# Designing an antibody Fv against an S1 motif domain

The target is the S1 motif domain of 4-hydroxy-3-methylbut-2-enyl diphosphate reductase from Fusobacterium nucleatum subsp. nucleatum.

Target sequence: DDEIEGIVTKVLPYGAFVEIKPGVEGLVHISDFSWTKKKVNVADYVKEREKIKVRITDLHPEDRKLKLGIK

Starting Fv, with heavy (HC) and light (LC) chains each numbered sequentially: VH: QVQLQETGGGLVQPGGSMKISCVTSGFTFSSYLMSWVRQSPGKGLEWVAEILNKLLYYTTYYAPSVKGRFTVSRDDSQNMVYLQMNNLRAEDTGIYYCAQVDIRILAMDYWGQGTTVTVSS VL: DIVLTQTPLTLPVSPGQRATISCRASQSATQGSHSFLNWYQQKPGQPPKLLVHAASKLASGVPARFSGSGSGTDFTLTIHPVEPEDFATYYCQQTQVMPFTFGGGTKLEIK

This is the structural model for those sequences.
């Protein structure tokens, strides 16, 4: 899927929530941020309210959950 | 109604191994993260391990005190989470709880009743 | 690791009074505008029960006499008025940084 711009709404120890449209939020895992395969602290990579480019990688209709990626 | 129940605890000698299990019902198990937390008189409540859901790659995390010795796993088709404990030590003695974790709040929302693991000669 | 220190260790109160329990973190449990600080109640022979998440948000079914507050390194759980069923041990927990950690507990006792 195409890249879209989202805003980080919450930084977690394992990833971040990113809002891509008003009321539409997805989750990025820490492994999606690392380009070197080495795990990093998510807070060192992104900050709350930061704009980042993401893409939709999975949709779970039964849970109404959205998975995002950074690639 | 949310239910979690741990089983498999008991007495084990130092250096031994044990696998404990947690069966769940009353919620969409595959949507939740699962944690193991233990409790002992000497150390109180101690987070042990966590396994994320399928959407988050089933990634596992461990407390430093157990890393390399414990393995957490889950079976979404049976609504089960497991903790394999190897090379057990006296300080691993305690009541082991499984807990449901909602990623949006990062808190142990529902807990099982616990199973007791005793590591003693 | 973030160490959580609870005070007091034991808190004698009478029903109807206010109970205030403190949890202090060795490092911030707040990331941005979100506090990753939870409170649990535990009665003898039972598992912990979630009362508060995000420092101040009550879990489902928790009575309004419980309230949480604080940010950064200083957090408070308040019970007012204390009811007979509230005599229990209370634990704070941070989930900002792994390993997640708990406070040592505060035992609320009948005076």
């Amino acid at each position: 899927d195409d890249e879209i711009e989202g805003i980080v709404t919450k930084v977690l120890p394992y990833g971040a929530f990113v809002e891509i449209k008003p009321g539409v939020e997805g989750l990025v895992h820490i492994s999606d941020f690392s380009w070197t395969k080495k795990k990093v602290n998510v807070a060192d990579y992104v900050k709350e309210r930061e704009k980042i480019k993401v893409r939709i990688t999975d949709l779970h209709p039964e849970d109404r959950k959205l998975k995002l990626g950074i690639k | 109604q949310v239910q979690l129940q741990e089983t498999g605890g008991g007495l084990v000698q130092p250096g031994g191994s044990m696998k404990i299990s947690c069966v769940t019902s009353g919620f969409t198990f595959s949507s939740y993260l699962m944690s193991w937390v233990r409790q002992s008189p000497g150390k109180g409540l101690e987070w042990v391990a966590e396994i994320l859901n399928k959407l988050l790659y089933y990634t596992t995390y461990y407390a430093p005190s157990v890393k390399g010795r414990f393995t957490v796993s889950r079976d979404d088709s049976q609504n089960m989470v497991y903790l394999q404990m190897n090379n057990l030590r006296a300080e691993d003695t305690g009541i082991y709880y499984c807990a449901q974790v909602d990623i949006r709040i990062l808190a142990m929302d529902y807990w099982g009743q616990g199973t007791t693991v005793t590591v003693s000669s | 690791d973030i160490v959580l220190t609870q005070t007091p260790l034991t808190l004698p109160v009478s029903p109807g009074q206010r109970a205030t329990i403190s949890c202090r973190a060795s490092q911030s449990a707040t990331q941005g505008s979100h506090s990753f600080l939870n409170w649990y109640q535990q009665k003898p022979g039972q598992p912990p029960k979630l009362l508060v998440h995000a420092a101040s948000k009550l879990a489902s079914g928790v009575p309004a006499r419980f309230s949480g507050s604080g940010s950064g390194t200083d957090f408070t759980l308040t019970i007012h008025p204390v009811e007979p069923e509230d005599f229990a041990t209370y634990y704070c927990q941070q989930t900002q940084v792994m390993p997640f950690t708990f406070g040592g507990g505060t035992k609320l006792e009948i005076k």

However plausible, all structures and binding effects here are computed, not measured.

## 1. LC S33T

Would you expect LC S33T to destabilise the complex?

Prediction: No, stability likely stays the same, and the starting design remains the incumbent, the best so far. In CDR-L1, threonine keeps serine's backbone and side-chain hydrogen bonds to target E48 and adds packing there. Elsewhere, HC R104 leaves target F17 and nears the like charge of target K65, perhaps offsetting any gain.

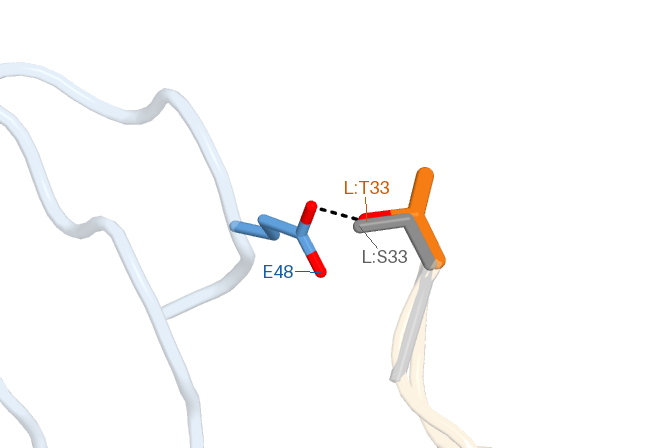
LC S33T beside target E48, with the old side chain gray, the new one orange and target residues blue. The close-ups each come from a single predicted structure, whose polar contacts are dashed; a bond that most other predictions lack is treated as absent in the text.

## 2. HC I103L

What happens to binding if we introduce HC I103L?

Prediction: Binding decreases. In CDR-H3, isoleucine packs against target L12 and Y14, and leucine also reaches F17 and L27. Although HC L55 and L56 gain contacts, HC Y61 loses its hydrogen bond to target H29, and LC F36 and F100 lose packing on target K10 and Y14, respectively. The altered branching may unsettle the surrounding fit.

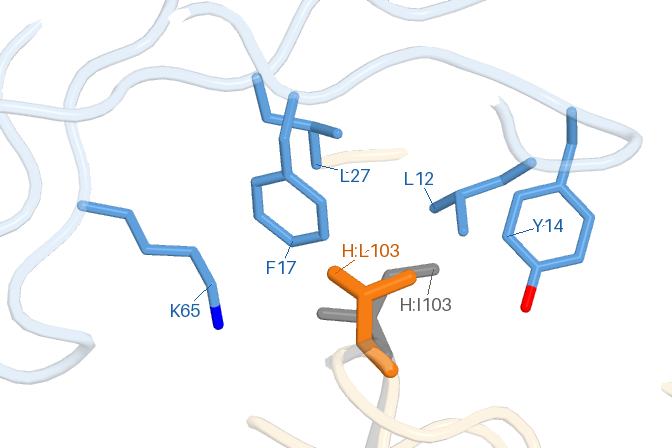
HC I103L with target L12, Y14, F17, L27 and K65.

## 3. HC K54R

Is binding preserved in the HC K54R variant?

Prediction: Preserved and improved, making this the incumbent. The CDR-H2 lysine has no steady target contact, whereas arginine forms a salt bridge with target D58. Its longer reach and broad guanidinium group probably explain the gain, which comes despite HC R104 approaching positively charged target K65.

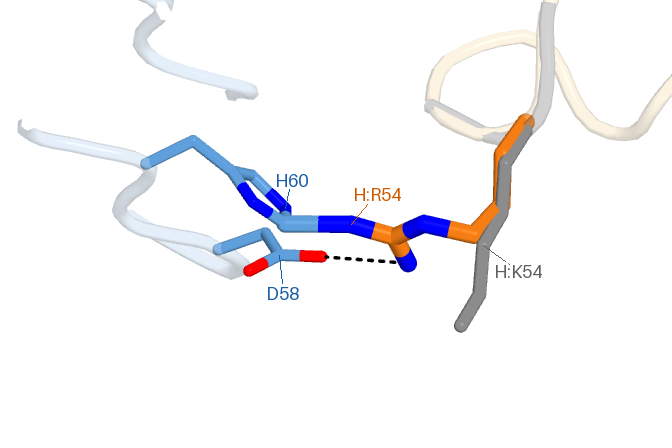
HC K54R with target D58 and H60.

## 4. HC L56F

Would you expect HC L56F to destabilise the complex?

Prediction: Yes, it is likely destabilised. Both side chains pack from CDR-H2 against target L27, H29 and K67, so the contacts alone do not explain the loss. A rigid, bulky ring may fit this surface poorly.

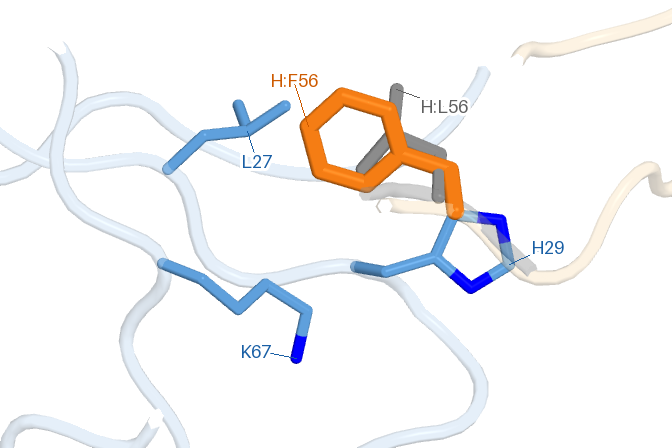
HC L56F with target L27, H29 and K67.

## 5. LC Q96K

Suppose we introduce LC Q96K. What happens to binding?

Prediction: Binding stays put, and the incumbent stands. Glutamine and lysine at this CDR-L3 position only graze target P13, so the added charge has no evident partner.

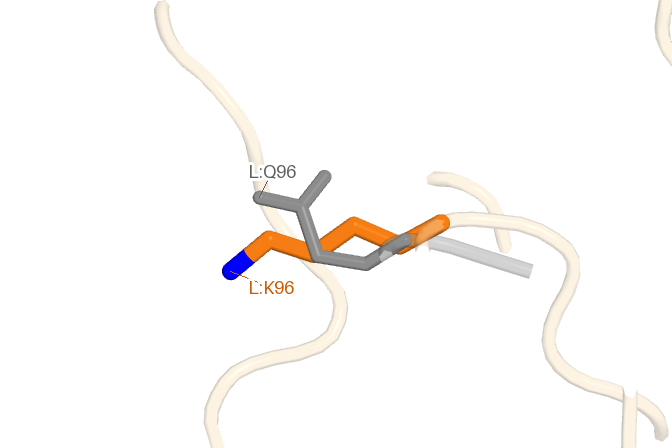
LC Q96K, with no target residue close enough to be drawn.

## 6. LC F36M

Does the LC F36M variant preserve binding?

Prediction: Yes, essentially, though it does not replace the incumbent. The CDR-L1 phenylalanine rests against target K10 and L12, while methionine keeps only K10. Neither the ring nor its L12 contact seems essential.

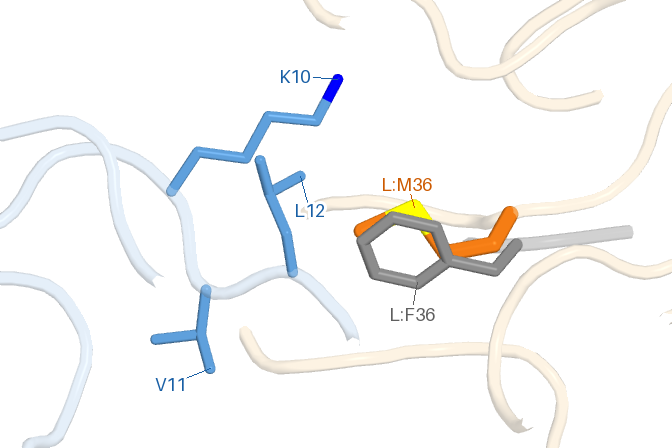
LC F36M with target K10, V11 and L12.

## 7. HC S31Q

Would you expect HC S31Q to destabilise the complex?

Prediction: Yes, the complex is likely less stable. In the incumbent, this CDR-H1 serine only brushes target D63, whereas glutamine hydrogen-bonds to it and packs against it. These contacts do not account for the decline, though immobilising a longer polar side chain may cost more than it returns.

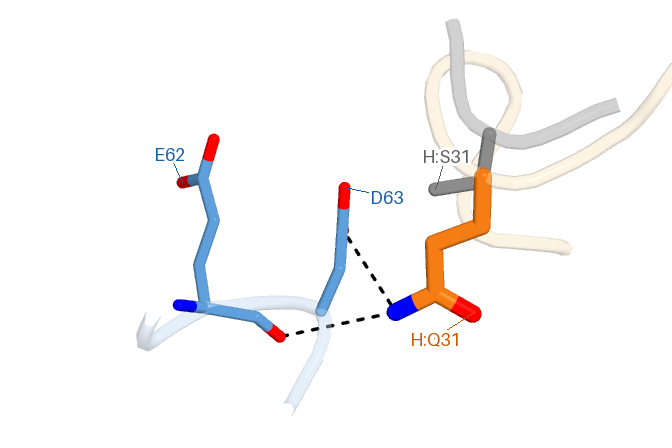
HC S31Q with target E62 and D63.

## 8. HC Y57D

What happens to binding with HC Y57D?

Prediction: Binding decreases. The CDR-H2 tyrosine packs against target H29, D32 and K67 and hydrogen-bonds to the last two. Aspartate offers only a salt bridge to K67, and HC Y61 loses its hydrogen bond to target H29. A charge pair apparently cannot replace the ring and hydroxyl.

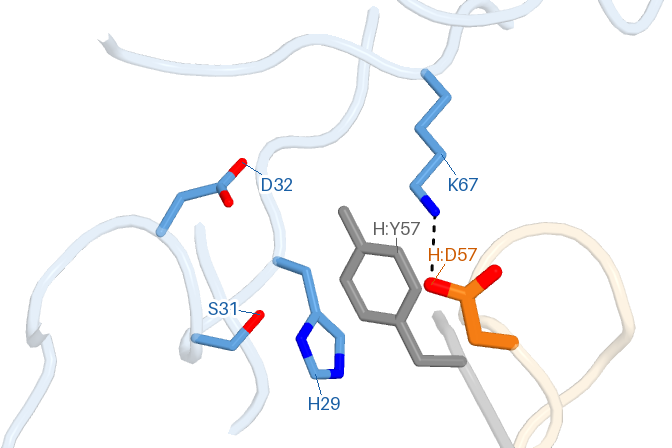
HC Y57D with target H29, S31, D32 and K67.

## 9. LC G32L

Is binding preserved in the LC G32L variant?

Prediction: No, it is greatly reduced. The CDR-L1 glycine hardly meets target E48. Leucine makes a backbone hydrogen bond to E48 and packs against it and target R49, while HC Y57 loses its packing on target D32. The loop may need glycine's backbone freedom, and a hydrophobic side chain may suit these charged neighbours poorly.

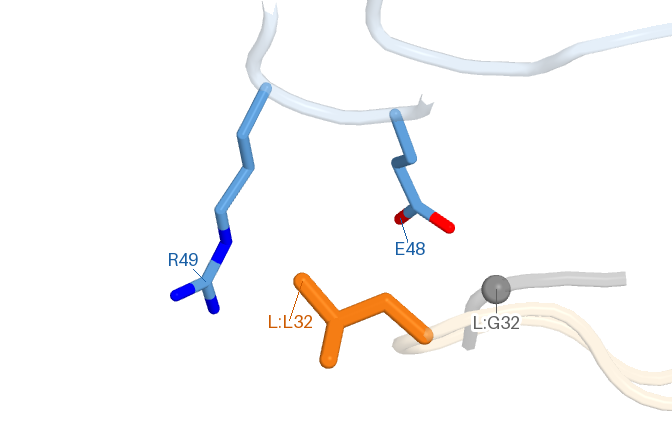
LC G32L with target E48 and R49.

## 10. HC Y57T

Would you expect HC Y57T to destabilise the complex?

Prediction: Yes, it is likely strongly destabilised. Tyrosine's packing and hydrogen bonds give way to a glancing contact with target K67. HC R54 also loses its salt bridge to target D58, and HC T59 and Y61 lose their contacts with target H29. Tyrosine seems to anchor this region, and threonine lacks even the salt bridge that may partly compensate in HC Y57D.

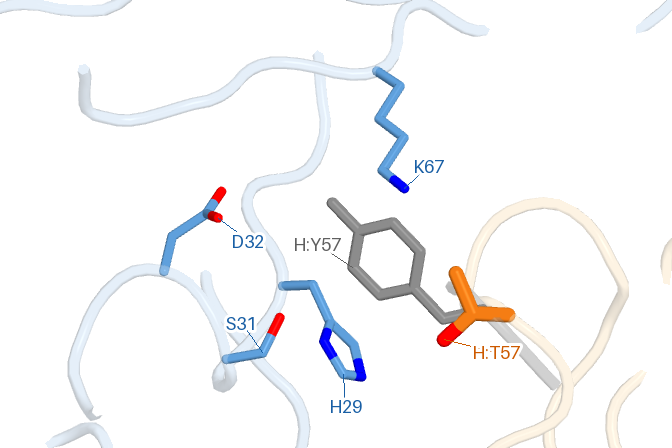
HC Y57T with target H29, S31, D32 and K67.

## 11. HC L52F

Suppose we introduce HC L52F. What happens to binding?

Prediction: Binding decreases sharply. The CDR-H2 leucine packs against target Y14, but the phenylalanine variant cannot be placed reliably on the target, so its contacts are unknown. A larger ring may overcrowd the side chains surrounding Y14.

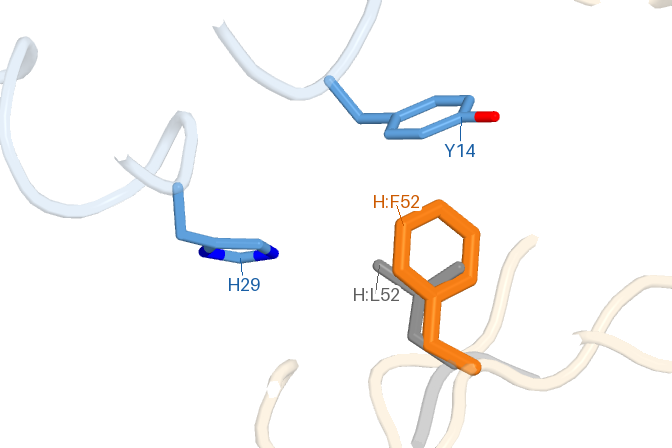
HC L52F with target Y14 and H29.

## 12. HC R104K

Does the HC R104K variant preserve binding?

Prediction: Yes, essentially, and the incumbent is kept. In CDR-H3, lysine retains arginine's backbone hydrogen bond to target K10 and its packing on target F17. It gives up the salt bridge to target E25 but also avoids the like charge of target K65, and these changes may cancel.

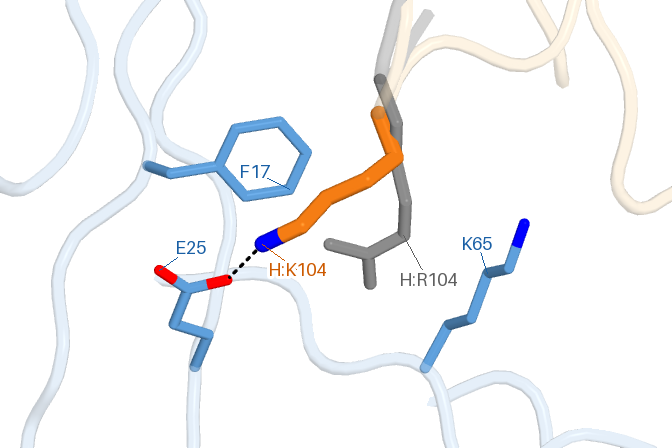
HC R104K with target F17, E25 and K65.

## 13. HC R54H

Would you expect HC R54H to destabilise the complex?

Prediction: Yes, it is likely destabilised. Arginine's salt bridge with target D58 dwindles to a faint contact. Histidine is shorter and mostly neutral. Since lysine also fails to engage D58 steadily, both charge and geometry probably matter.

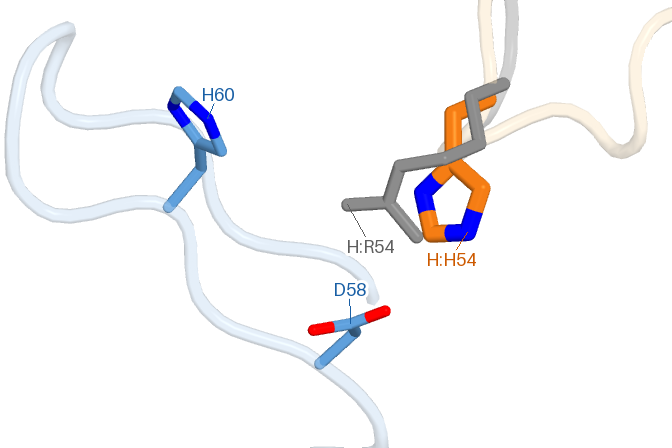
HC R54H with target D58 and H60.

## 14. HC L56M

What happens to binding if we introduce HC L56M?

Prediction: Binding increases, and this variant becomes the incumbent. Methionine keeps leucine's packing on target L27, H29 and K67 and adds V28, while HC T59 gains a hydrogen bond to target H29. A flexible, unbranched chain probably follows this strand surface better than leucine or phenylalanine.

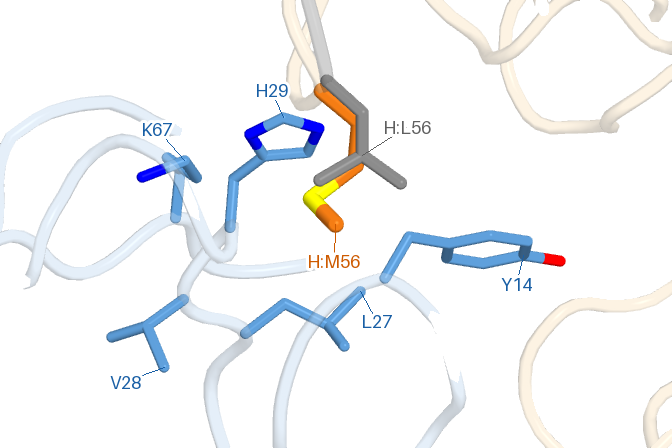
HC L56M with target Y14, L27, V28, H29 and K67.

## 15. HC R104M

Is binding preserved in the HC R104M variant?

Prediction: No, it is greatly reduced. Arginine contacts target K10, F17 and E25, while the methionine variant has no dependable binding pose from which to read contacts. Because lysine is tolerated without the E25 salt bridge, a positive charge may matter more here than that particular pairing.

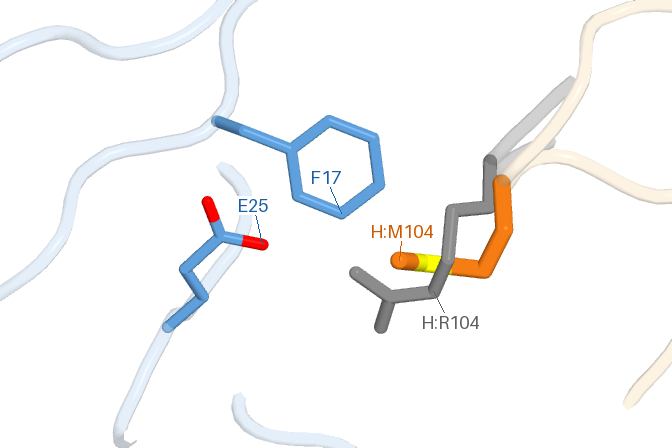
HC R104M laid onto the earlier design's pose, with target F17 and E25.

## 16. HC N53D

Would you expect HC N53D to destabilise the complex?

Prediction: No, the complex is likely stabilised, and this variant takes over as incumbent. The CDR-H2 asparagine makes no lasting target contact, but aspartate forms a salt bridge with target K65. The mutation adds a complementary charge with almost no change in size, which probably explains the benefit.

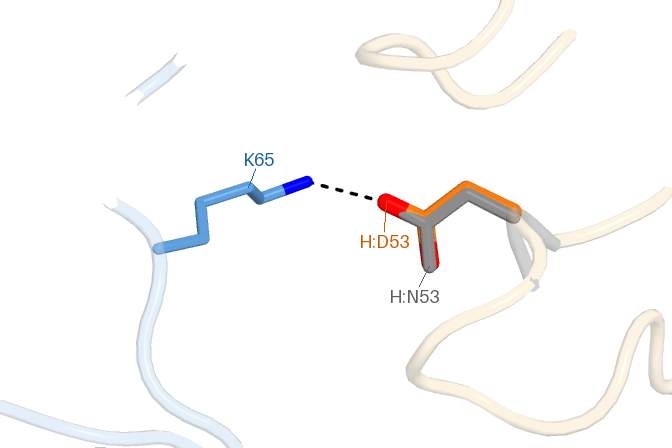
HC N53D with target K65.

## 17. HC L33P

What happens to binding with HC L33P?

Prediction: Binding decreases sharply, so the incumbent stands. The CDR-H1 leucine packs against target Y14, whereas proline has no steady target contact. HC M56 also loses target V28, and HC I103 loses target L12. Proline probably both opens a gap beside Y14 and distorts the supporting backbone.

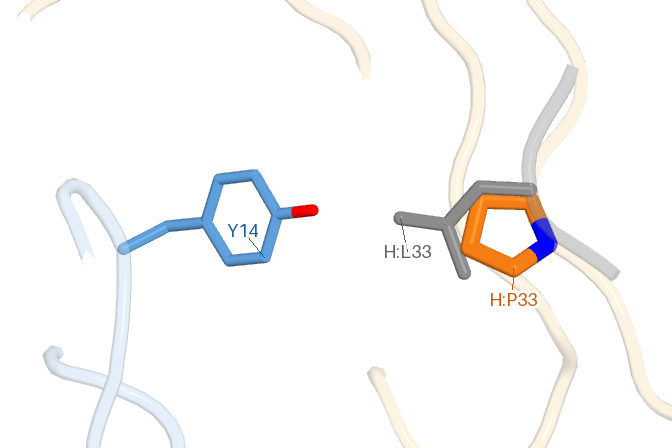
HC L33P with target Y14.

## The resulting design

The best design carries HC K54R, L56M and N53D, all in CDR-H2. It is predicted to bind far better than the start, with a confidently modelled interface.

Final sequence: VH: QVQLQETGGGLVQPGGSMKISCVTSGFTFSSYLMSWVRQSPGKGLEWVAEILDRLMYYTTYYAPSVKGRFTVSRDDSQNMVYLQMNNLRAEDTGIYYCAQVDIRILAMDYWGQGTTVTVSS VL: DIVLTQTPLTLPVSPGQRATISCRASQSATQGSHSFLNWYQQKPGQPPKLLVHAASKLASGVPARFSGSGSGTDFTLTIHPVEPEDFATYYCQQTQVMPFTFGGGTKLEIK

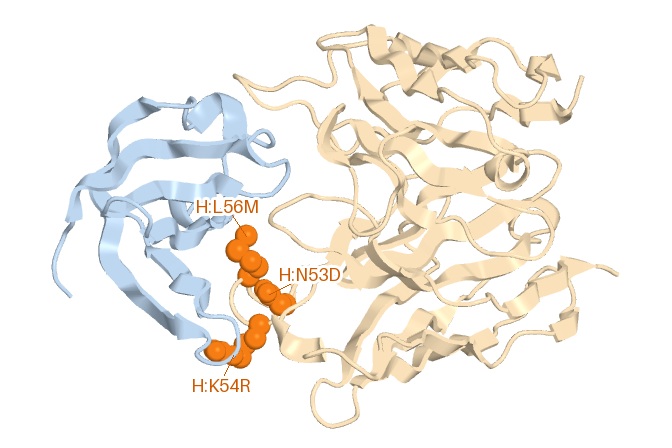
The whole final complex, with the target pale blue, the binder pale orange and side chains that differ from the start as orange spheres.

## What this target wants

The predictions favor close hydrophobic packing around target L12, P13 and Y14. Leucine at HC 33 and 52 and isoleucine at HC 103 each outperform the alternative tried. HC Y61, HC L106, LC M98 and LC F100 also pack here, and HC E50 hydrogen-bonds to target Y14, though these positions are untested.

Along target L27 to H29, D32 and K67, the predictions favor flexible methionine at HC 56 and tyrosine's ring and hydroxyl at HC 57. Nearby, they favor complementary charges, with HC D53 facing target K65 and HC R54 facing target D58. HC 104 appears to need a long, positive side chain, either arginine or lysine, although the final model lacks its salt bridge to target E25.

LC 33, 36 and 96 tolerate the mutations tried, without predicted gain. The predictions argue against aromatic rings at HC 52 and 56, proline at HC 33, short side chains at HC 57, histidine at HC 54 and methionine at HC 104. They also favor keeping HC S31 and LC G32 small, since the larger replacements add contacts yet weaken modelled binding.